The target is gluconate 5-dehydrogenase from Pseudomonadota.

Target sequence: MQNTYLPPGLAPFSLLGKRALITGATRGIGQALAIGLAQAGAQVIVAGRQRAALQEVVQQLNNWGEHPEMLLLDVQDPASIETAFATLAGKPLDILINNAGIERLCPSLEVDETLWDSIVGTNLKGAFFCAQAAARLMVKQGSGSIINLCSLTSEVGVRGLPPTARQNQGWRA

Starting minibinder sequence: MTPELKRRRAALIAVLRRAHEQFPELELPVEILTYDAEAEDDSDDEDVEQLAPGYHRTRVRFSN

The predicted pose of the binder on its target:
């Protein structure tokens, strides 16, 4: 908590006037990113599954002056993603931080099917559809930035499996 | 990228670096995907790659 402010080299105006959505923002690095974005001048929209946890983060973010918003969003539920992004369509979305479902996949751990389905649903499916929904808004605006903190979803095929095998699965008959 | 999007990228990188200090277990690199329909891009930064007209990928490293 001691370093909740950005270094002086980051002008508070660098994200001024920008709207940023952070998924998985109620704890951990998502919360830290929400605070950092607010300190950089962004209007922050914190998203997550639990209203009470979102309210607590919004209350904390009010310390940095902008009206932070909360958004109920379950990234494992496509209907929730669609509903949430429909509520955003009336205003610009400049930044998406795609953080929900950052969980480590560990091949050496025993993972039953239920845990695996939850991890995959959060890390791969949810991140993809949130990015797709944000990108559609950003294309209409003419600009935007998407940050995928789930580097495991973008790197799993490279680091855990040969890239050729992953690339070839789409059309091999 | 426009000068405004370059400033946005710099701010995002700084925010990511600050958060990584609190969570050093994050795997690297993290990527920033940027769209700008009006971009004139001539970046020679090795961490920035143009994927298509108006689309850029910036790889973020936390080794420094």
């Amino acid at each position: 908590m001691q370093n909740t402010y950005l270094p002086p080299g980051l002008a508070p105006f660098s994200l001024l006037g920008k709207r940023a959505l952070i998924t998985g923002a109620t704890r951990g690095i998502g919360q830290a990113l929400a605070i950092g974005l607010a300190q950089a001048g962004a209007q922050v929209i914190v998203a997550g599954r639990q209203r009470a946890a979102l309210q607590e983060v919004v209350q904390q973010l009010n310390n940095w002056g902008e009206h932070p918003e909360m958004l109920l969003l379950d990234v494992q539920d496509p209907a929730s993603i669609e509903t949430a992004f429909a509520t955003l369509a009336g205003k610009p979305l400049d930044i998406l931080i795609n953080n929900a479902g950052i969980e480590r996949l560990c091949p050496s751990l025993e993972v039953d099917e239920t845990l695996w389905d939850s991890i995959v649903g959060t890390n791969l499916k949810g991140a993809f559809f949130c990015a797709q929904a944000a990108a559609r808004l950003m294309v209409k605006q003419g600009s935007g930035s998407i940050i995928n903190l789930c580097s495991l979803t973008s790197e799993v095929g490279v680091r855990g499996l040969p890239p050729t095998a992953r690339q070839n699965q789409g059309w091999r008959a | 990228m426009t000068p405004e999007l370059k400033r946005r990228r710099a701010a995002l990188i700084a925010v990511l670096r600050r958060a990584h200090e609190q969570f050093p277990e994050l795997e690297l690199p993290v990527e920033i995907l940027t769209y700008d329909a009006e971009a004139e891009d001539d970046s020679d930064d090795e961490d920035v790659e143009q994927l298509a007209p108006g689309y850029h990928r910036t790889r973020v490293r936390f080794s420094n």

All structures and binding outcomes here are computed predictions, and none has been measured in an experiment.

The first mutant changes the binder's Asp36 to Val. This residue lies in the first strand, where it only grazes the target's Gly142 and Ser143. The mutation is predicted to be tolerated. Valine sits just as loosely against the same residues, suggesting that neither a charge nor a small hydrophobic group matters much here. The starting design remains the parent sequence, the best design so far and the basis for the next mutant.

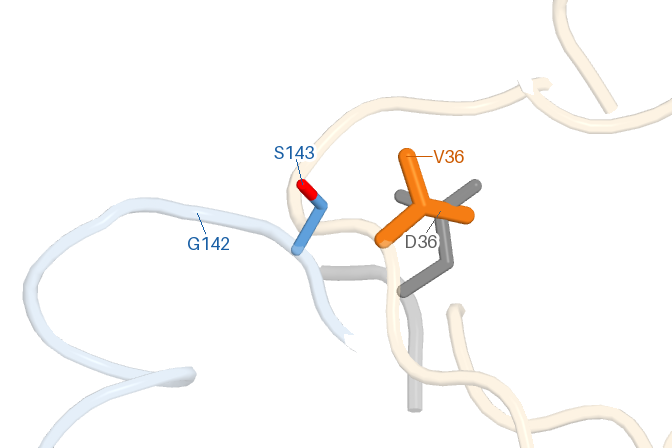
Asp36 to Val beside the target's Gly142 and Ser143, with the old side chain in gray, the new one in orange and target residues in blue. Throughout, dashed lines are the polar contacts of just the one model drawn; some don't hold up in repeat predictions, and the text doesn't count them.

In the binder's first helix, Ala19 rests against the target's Ile29 and Leu33. Changing Ala19 to Phe is predicted to destabilize the complex. The ring keeps both neighbors and reaches the target's Ala32, but the binder shifts: its Arg8, Val15 and Phe23 lose touch with the target's Leu15, Leu33 and Gly28, respectively. The site probably has too little room for a large side chain, even a hydrophobic one. Ala19 stays.

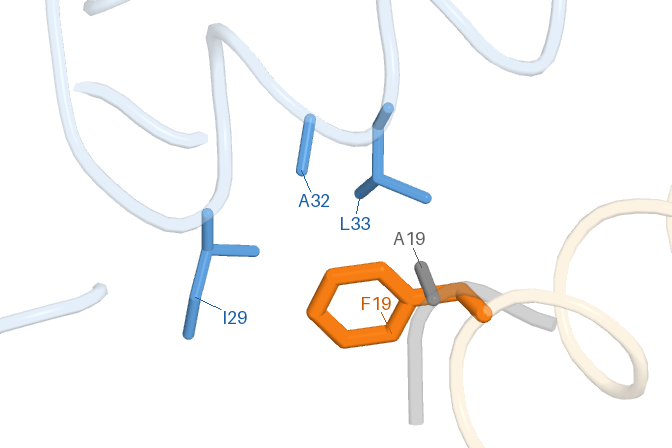
Ala19 to Phe, with the target's Ile29, Ala32 and Leu33.

The next mutant combines Arg8 to Tyr with Ala19 to Arg. In the same helix as Ala19, Arg8 lies against the target's Leu15 and Ile95, close to the like charge of its Lys18. The predicted effect is negative, and both mutations are dropped. Tyr8 keeps those nonpolar contacts, leans on Lys18 and hydrogen bonds to the target's Ser145, while Arg19 holds Leu33 but loses Ile29. The binder's Glu4 also gives up its salt bridge to Lys18, and its Val15 leaves Leu33. Crowding at position 19 would fit the phenylalanine result, although Tyr8 may share the blame.

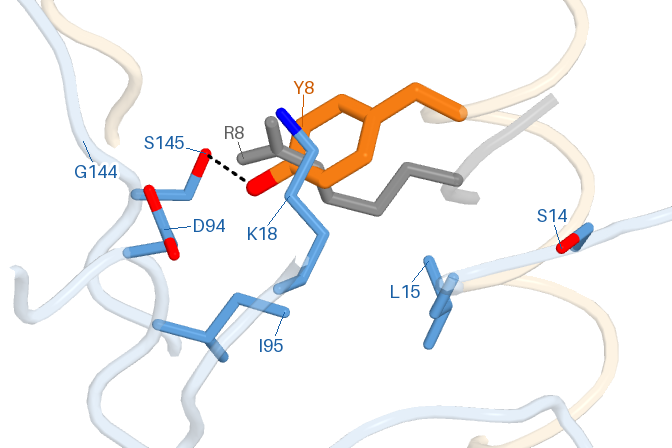
Arg8 to Tyr among target residues including Leu15, Lys18, Ile95 and Ser145.

Phe23, in the loop after the binder's first helix, touches the target's Gly28 and Ile29. The mutation Phe23 to His is predicted to be advantageous. Histidine preserves both contacts and adds a hydrogen bond to the backbone of Gly28. Glycine leaves its backbone accessible, so a ring with a polar nitrogen likely suits this spot better than a purely hydrophobic one. This mutant becomes the parent sequence.

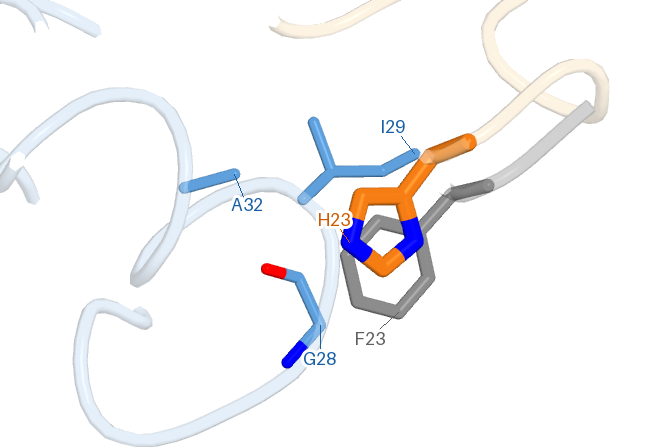
Phe23 to His, with the target's Gly28, Ile29 and Ala32.

Pro29 to Phe, in the binder's first strand, comes together with Asp41 to Gly, in a loop. Neither original residue has a lasting contact with the target. The pair is predicted to stabilize the complex, and both mutations enter the parent sequence. Phe29 forms a backbone hydrogen bond with the target's Cys150 and lies against its Leu152, while Gly41 stays out of contact. The binder's Glu27 gains a backbone bond to Leu152. In the helix, Leu16 replaces Val15 against the target's Leu33, and Ala19 reaches the target's Ala32. Proline has no backbone NH to donate, so removing it plausibly lets the strands pair further, but no mutant separates this from the effect of Gly41.

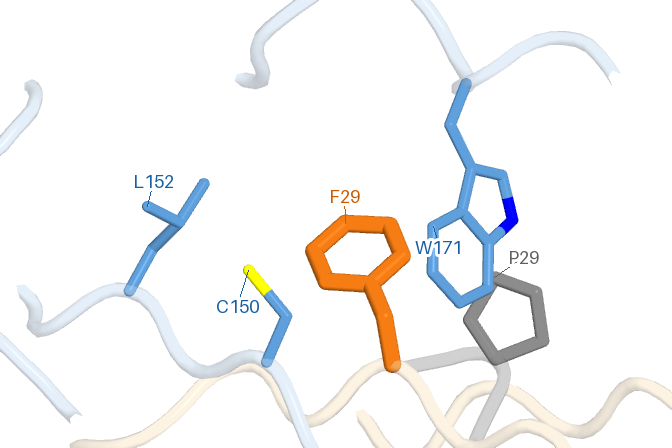
Pro29 to Phe near the target's Cys150, Leu152 and Trp171, with the old binder overlaid on the new pose.

The binder's Arg8 now touches the target's Lys18 and Ile95 and hydrogen bonds to the backbone of its Asp94. Arg8 to Gln is predicted to be tolerated. Glutamine keeps Ile95 and bonds to the target's Ser145 instead, while the binder's Phe29 loses Leu152. Relief of the repulsion from Lys18 may be offset by the lost contacts. The parent sequence keeps arginine.

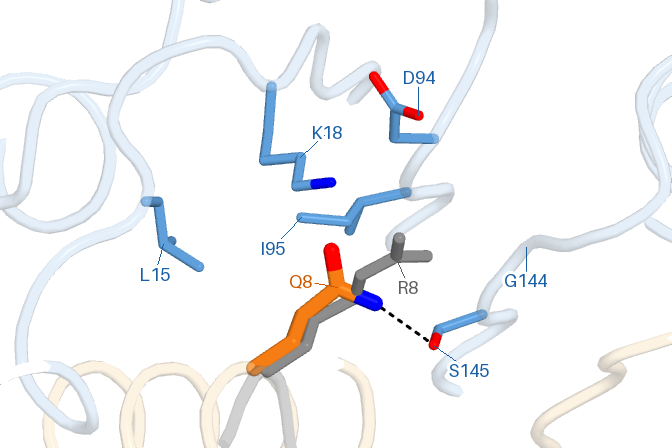
Arg8 to Gln, with nearby target residues including Lys18, Asp94, Ile95 and Ser145.

Another mutant carries Glu25 to Asp and Arg61 to Ala. The binder's loop residue Glu25 makes a backbone hydrogen bond with the target's Ser154, whereas Arg61, in the third strand, has no persistent partner on the target. The predicted effect is neutral, and neither mutation is kept. Both new residues are out of contact, so the Ser154 bond appears dispensable.

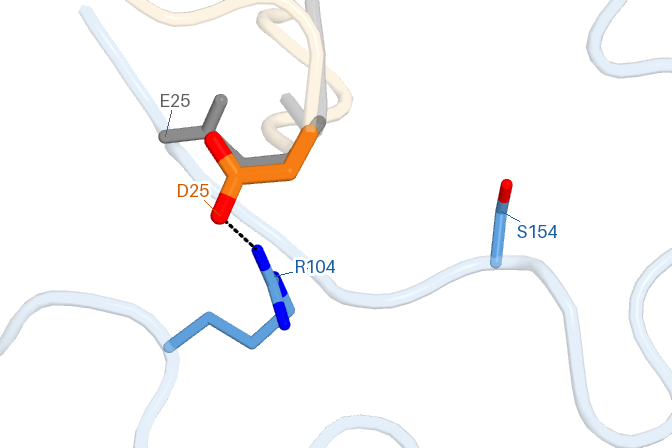
Glu25 to Asp, with the target's Arg104 and Ser154.

Glu27 to Phe and Leu28 to Val alter neighbors in the binder's first strand. Glu27 pairs with the backbone of the target's Leu152, and Leu28 nestles against its Ile29, Leu149 and Ser151. This mutant is predicted to be damaging and is discarded. Phe27 now meets Ile29, while Val28 takes on the Cys150 backbone bond and Leu152 contact that Phe29 makes in the parent sequence. The binder's Leu16 gains the target's Ile147, but Ala19 loses Ala32, and His23 loses both its contact and its hydrogen bond with Gly28. The strand seems to slip out of register and disturb the adjoining loop, though which mutation drives this is unresolved.

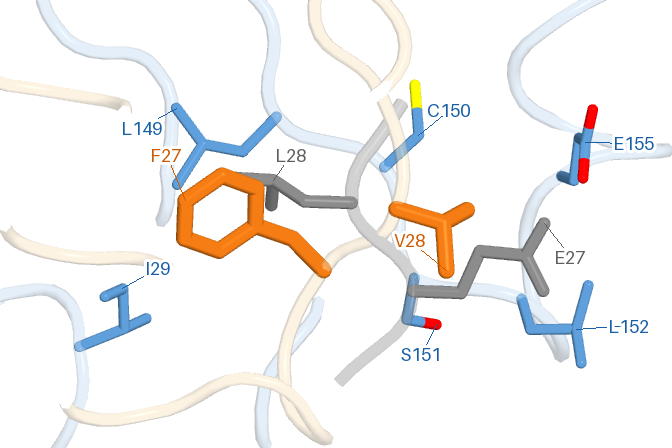
Glu27 to Phe and Leu28 to Val near the target's Ile29 and Leu149 through Leu152, with the old binder overlaid on the new pose.

Arg59, in the binder's third strand, makes no consistent contact with the target. Arg59 to His leaves predicted binding about the same. Histidine finds no partner either, which probably explains the indifference, and the parent sequence is unchanged.

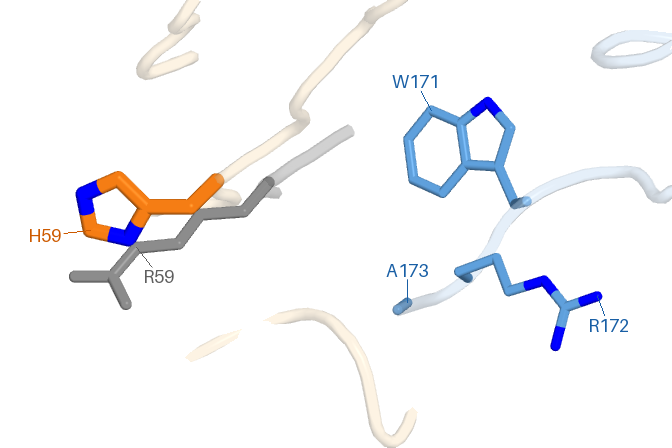
Arg59 to His, with the target's Trp171, Arg172 and Ala173.

The binder's Glu27, paired with the backbone of the target's Leu152, is next changed alone. Glu27 to Ile is predicted to be tolerated. Isoleucine retains the backbone bond and touches the target's Trp171, without a clear benefit. The main chain seems to matter more here than the side chain, and glutamate stays.

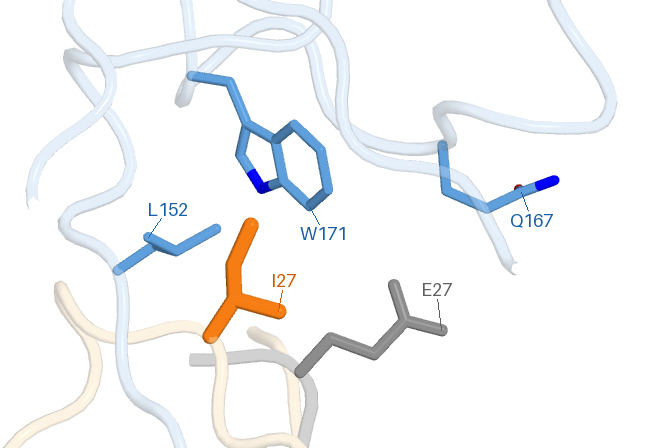
Glu27 to Ile, with the target's Leu152, Gln167 and Trp171.

Ala14, in the binder's first helix, touches the target's Phe13. For Ala14 to Asp, the predicted effect is neutral. Aspartate loses that contact, as might be expected of a charge beside an aromatic ring, and the binder's Phe29 leaves Leu152. Meanwhile its Arg59 and Arg61 reach the target's Trp171 and Asn168, respectively. These changes may cancel or may all be minor. The mutation is not adopted.

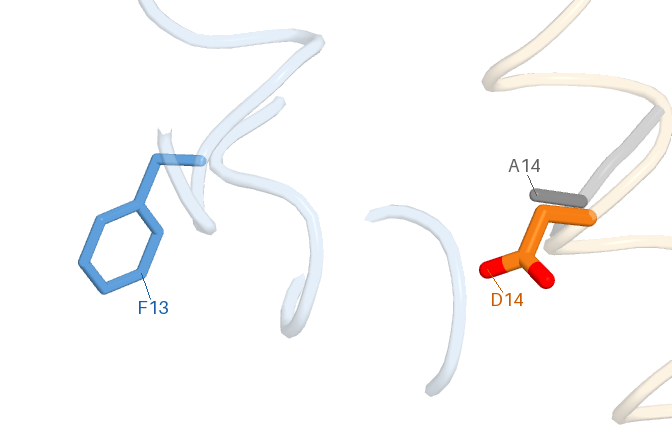
Ala14 to Asp beside the target's Phe13.

Glu4 to Gln is paired with Phe29 to Trp. The binder's helix residue Glu4 forms the salt bridge with the target's Lys18, and Phe29 contacts Cys150 and Leu152. Together the mutations are predicted to be tolerated, and the parent sequence stands. Gln4 only brushes Lys18, Trp29 keeps the Cys150 backbone bond but loses Leu152, and the binder's Arg8 lets go of Asp94. Unless the mutations compensate for each other, neither the salt bridge nor the ring's contact with Leu152 seems essential.

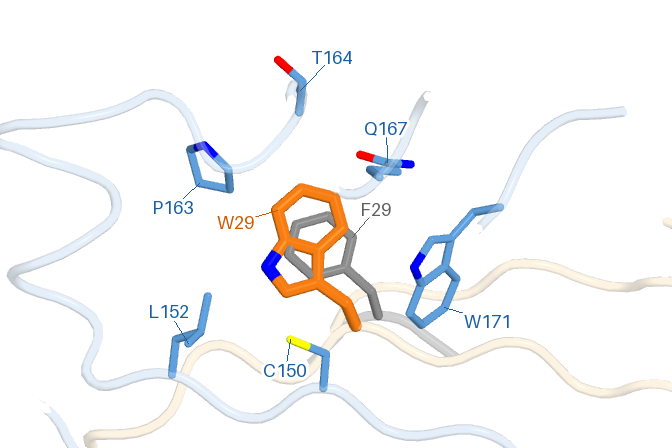
Phe29 to Trp, with target residues including Cys150, Leu152 and Trp171.

His56 sits in the binder's third strand, with no regular contact on the target. His56 to Phe is predicted to be advantageous, and it joins the parent sequence. Phenylalanine does not engage the target either, and the binder's Leu28 loses the target's Leu149. The contacts do not explain the gain; an effect on the binder's own fold is one possibility.

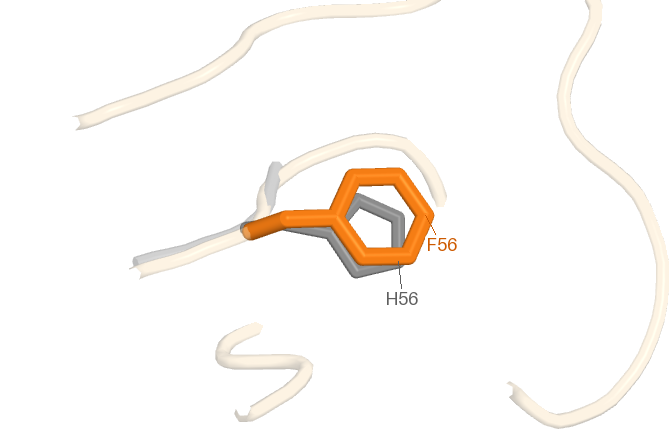
His56 to Phe, with no target residue near enough to be shown.

Glu27 to Ile is tried on this new parent sequence, where the glutamate still pairs with the target's Leu152. The predicted effect is neutral, so it is left out. Isoleucine keeps the backbone bond and this time touches the target's Ser154, while Leu28 replaces the binder's Val30 against Leu149. The changing side-chain partner suggests that position 27 has no defined pocket.

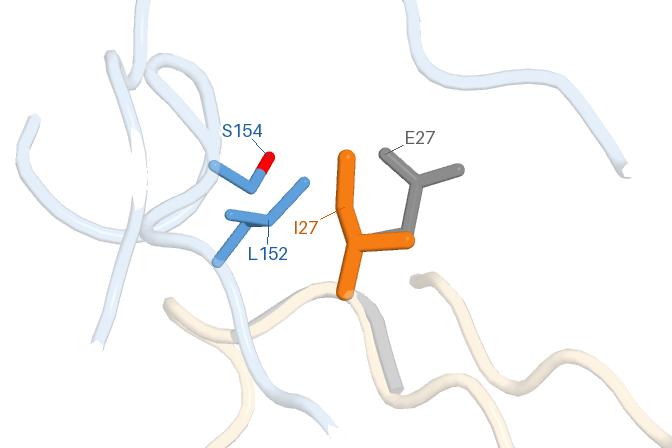
Glu27 to Ile near the target's Leu152 and Ser154, with the old binder overlaid on the new pose.

The following mutant joins Ala14 to Asp with Thr34 to Gln. Ala14 rests on the target's Phe13, and Thr34, in the binder's first strand, skims its Gly144 and Ser145. The combination is predicted to be tolerated and is not carried forward. The longer Gln34 lies against Ser145 and hydrogen bonds to it, and the binder's Arg8 also bonds to that serine. Both Asp14 and the binder's Ala11 lose Phe13. The gains and losses could balance, or could each be small.

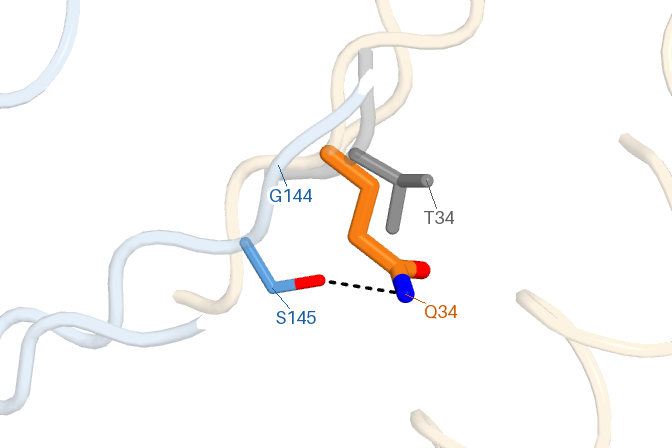
Thr34 to Gln, with the target's Gly144 and Ser145.

Arg8 to Gln is then combined with Thr34 to Gln. Arg8 contacts the target's Lys18, Asp94 and Ile95, while Thr34 sits loosely by Gly144 and Ser145. Predicted binding is essentially unchanged, as is the parent sequence. Both glutamines hydrogen bond to Ser145, Gln8 retains Ile95, and the binder's Leu28 regains Leu149. Extra bonds to this serine apparently bring little.

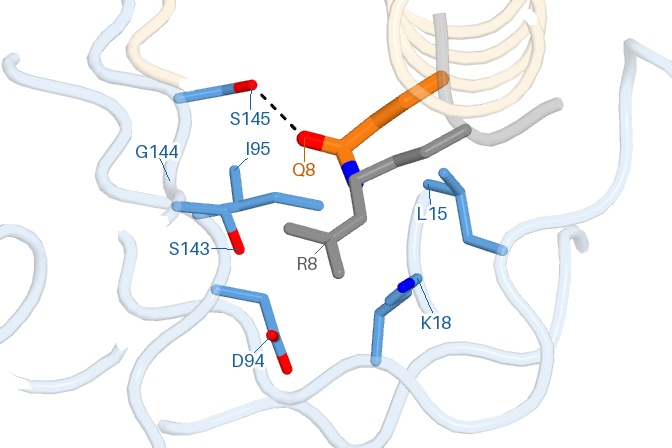
Arg8 to Gln, with target residues including Lys18, Asp94, Ile95 and Ser145.

Thr34 to Gln on its own isolates the position that skims the target's Gly144 and Ser145. It is predicted to be tolerated, and threonine stays. Gln34 again touches and bonds to Ser145, joined by a bond from the binder's Arg8. Such bonds may merely replace those that the serine could make with water.

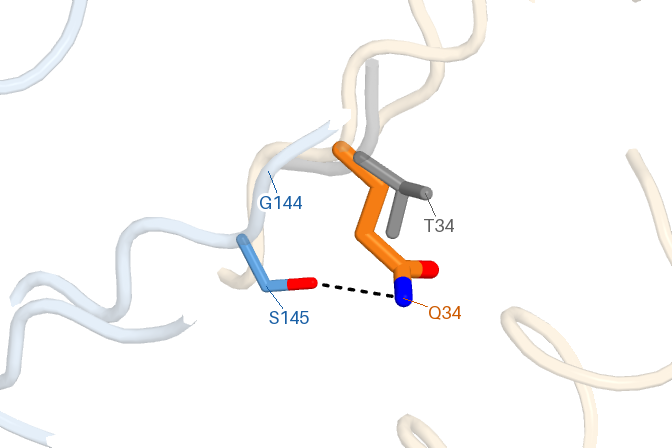
Thr34 to Gln as a single mutation, beside the target's Gly144 and Ser145.

Ala14 to Asp is also tested alone in this background, where the alanine touches the target's Phe13. The predicted effect is neutral, and the mutation is not retained. Phe13 loses the binder's residues 11 and 14, and the binder's Val30 leaves Leu149. With no new contact to compensate, the Phe13 patch appears to contribute little.

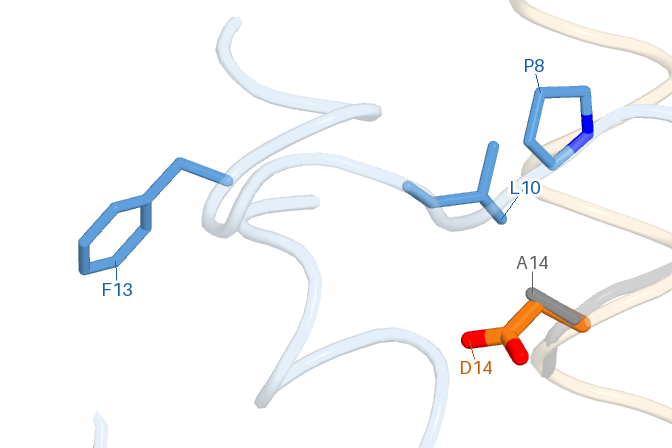
Ala14 to Asp, with the target's Pro8, Leu10 and Phe13.

The best design overall carries Phe23 to His, Pro29 to Phe, Asp41 to Gly and His56 to Phe. It is predicted to bind far better than the starting design, and its interface is modelled with confidence.

Final sequence: MTPELKRRRAALIAVLRRAHEQHPELELFVEILTYDAEAEGDSDDEDVEQLAPGYFRTRVRFSN

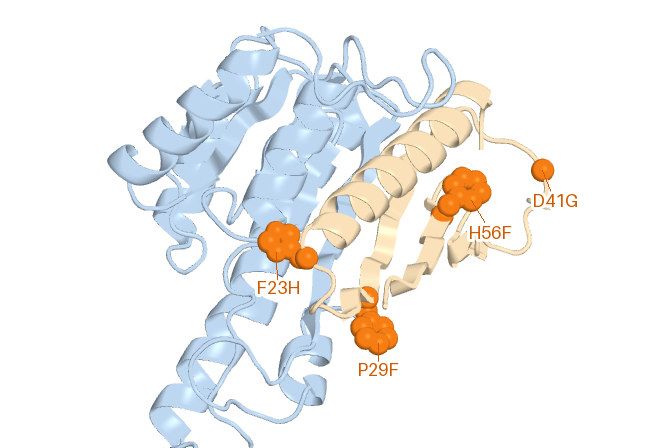
The whole final complex, with the target in pale blue, the binder in pale orange and the side chains that differ from the start as orange spheres.

For this target, the predictions favor a binder strand that pairs with the target's backbone from Gly142 to Leu152, through binder residues 27, 29, 31, 33, 35 and 37. Position 29 appears to need a free backbone NH, and either Phe or Trp fits there. Along that strand, the binder's hydrophobic Leu28, Val30 and Ile32 cover the target's Ile29, Leu149 and Ile147, and Tyr35 covers its Met138 and Val139. The helix adds nonpolar contacts from Ala11, Leu12, Val15, Leu16 and Ala19 to the target's Leu15, Ile95, Ile147, Leu37, Leu33 and Ile29. Of these helix positions, only 19 is varied, and it favors a small side chain. Position 23 favors histidine, a ring that can also hydrogen bond to the target's Gly28 backbone, and position 56 favors phenylalanine for reasons the interface does not reveal.

The predictions argue against bulk at position 19, proline in the pairing strand, and changes at positions 27 and 28 that shift its register. They show little reward for added hydrogen bonds to the target's Ser145, and little cost for giving up contacts with its Phe13 or Lys18.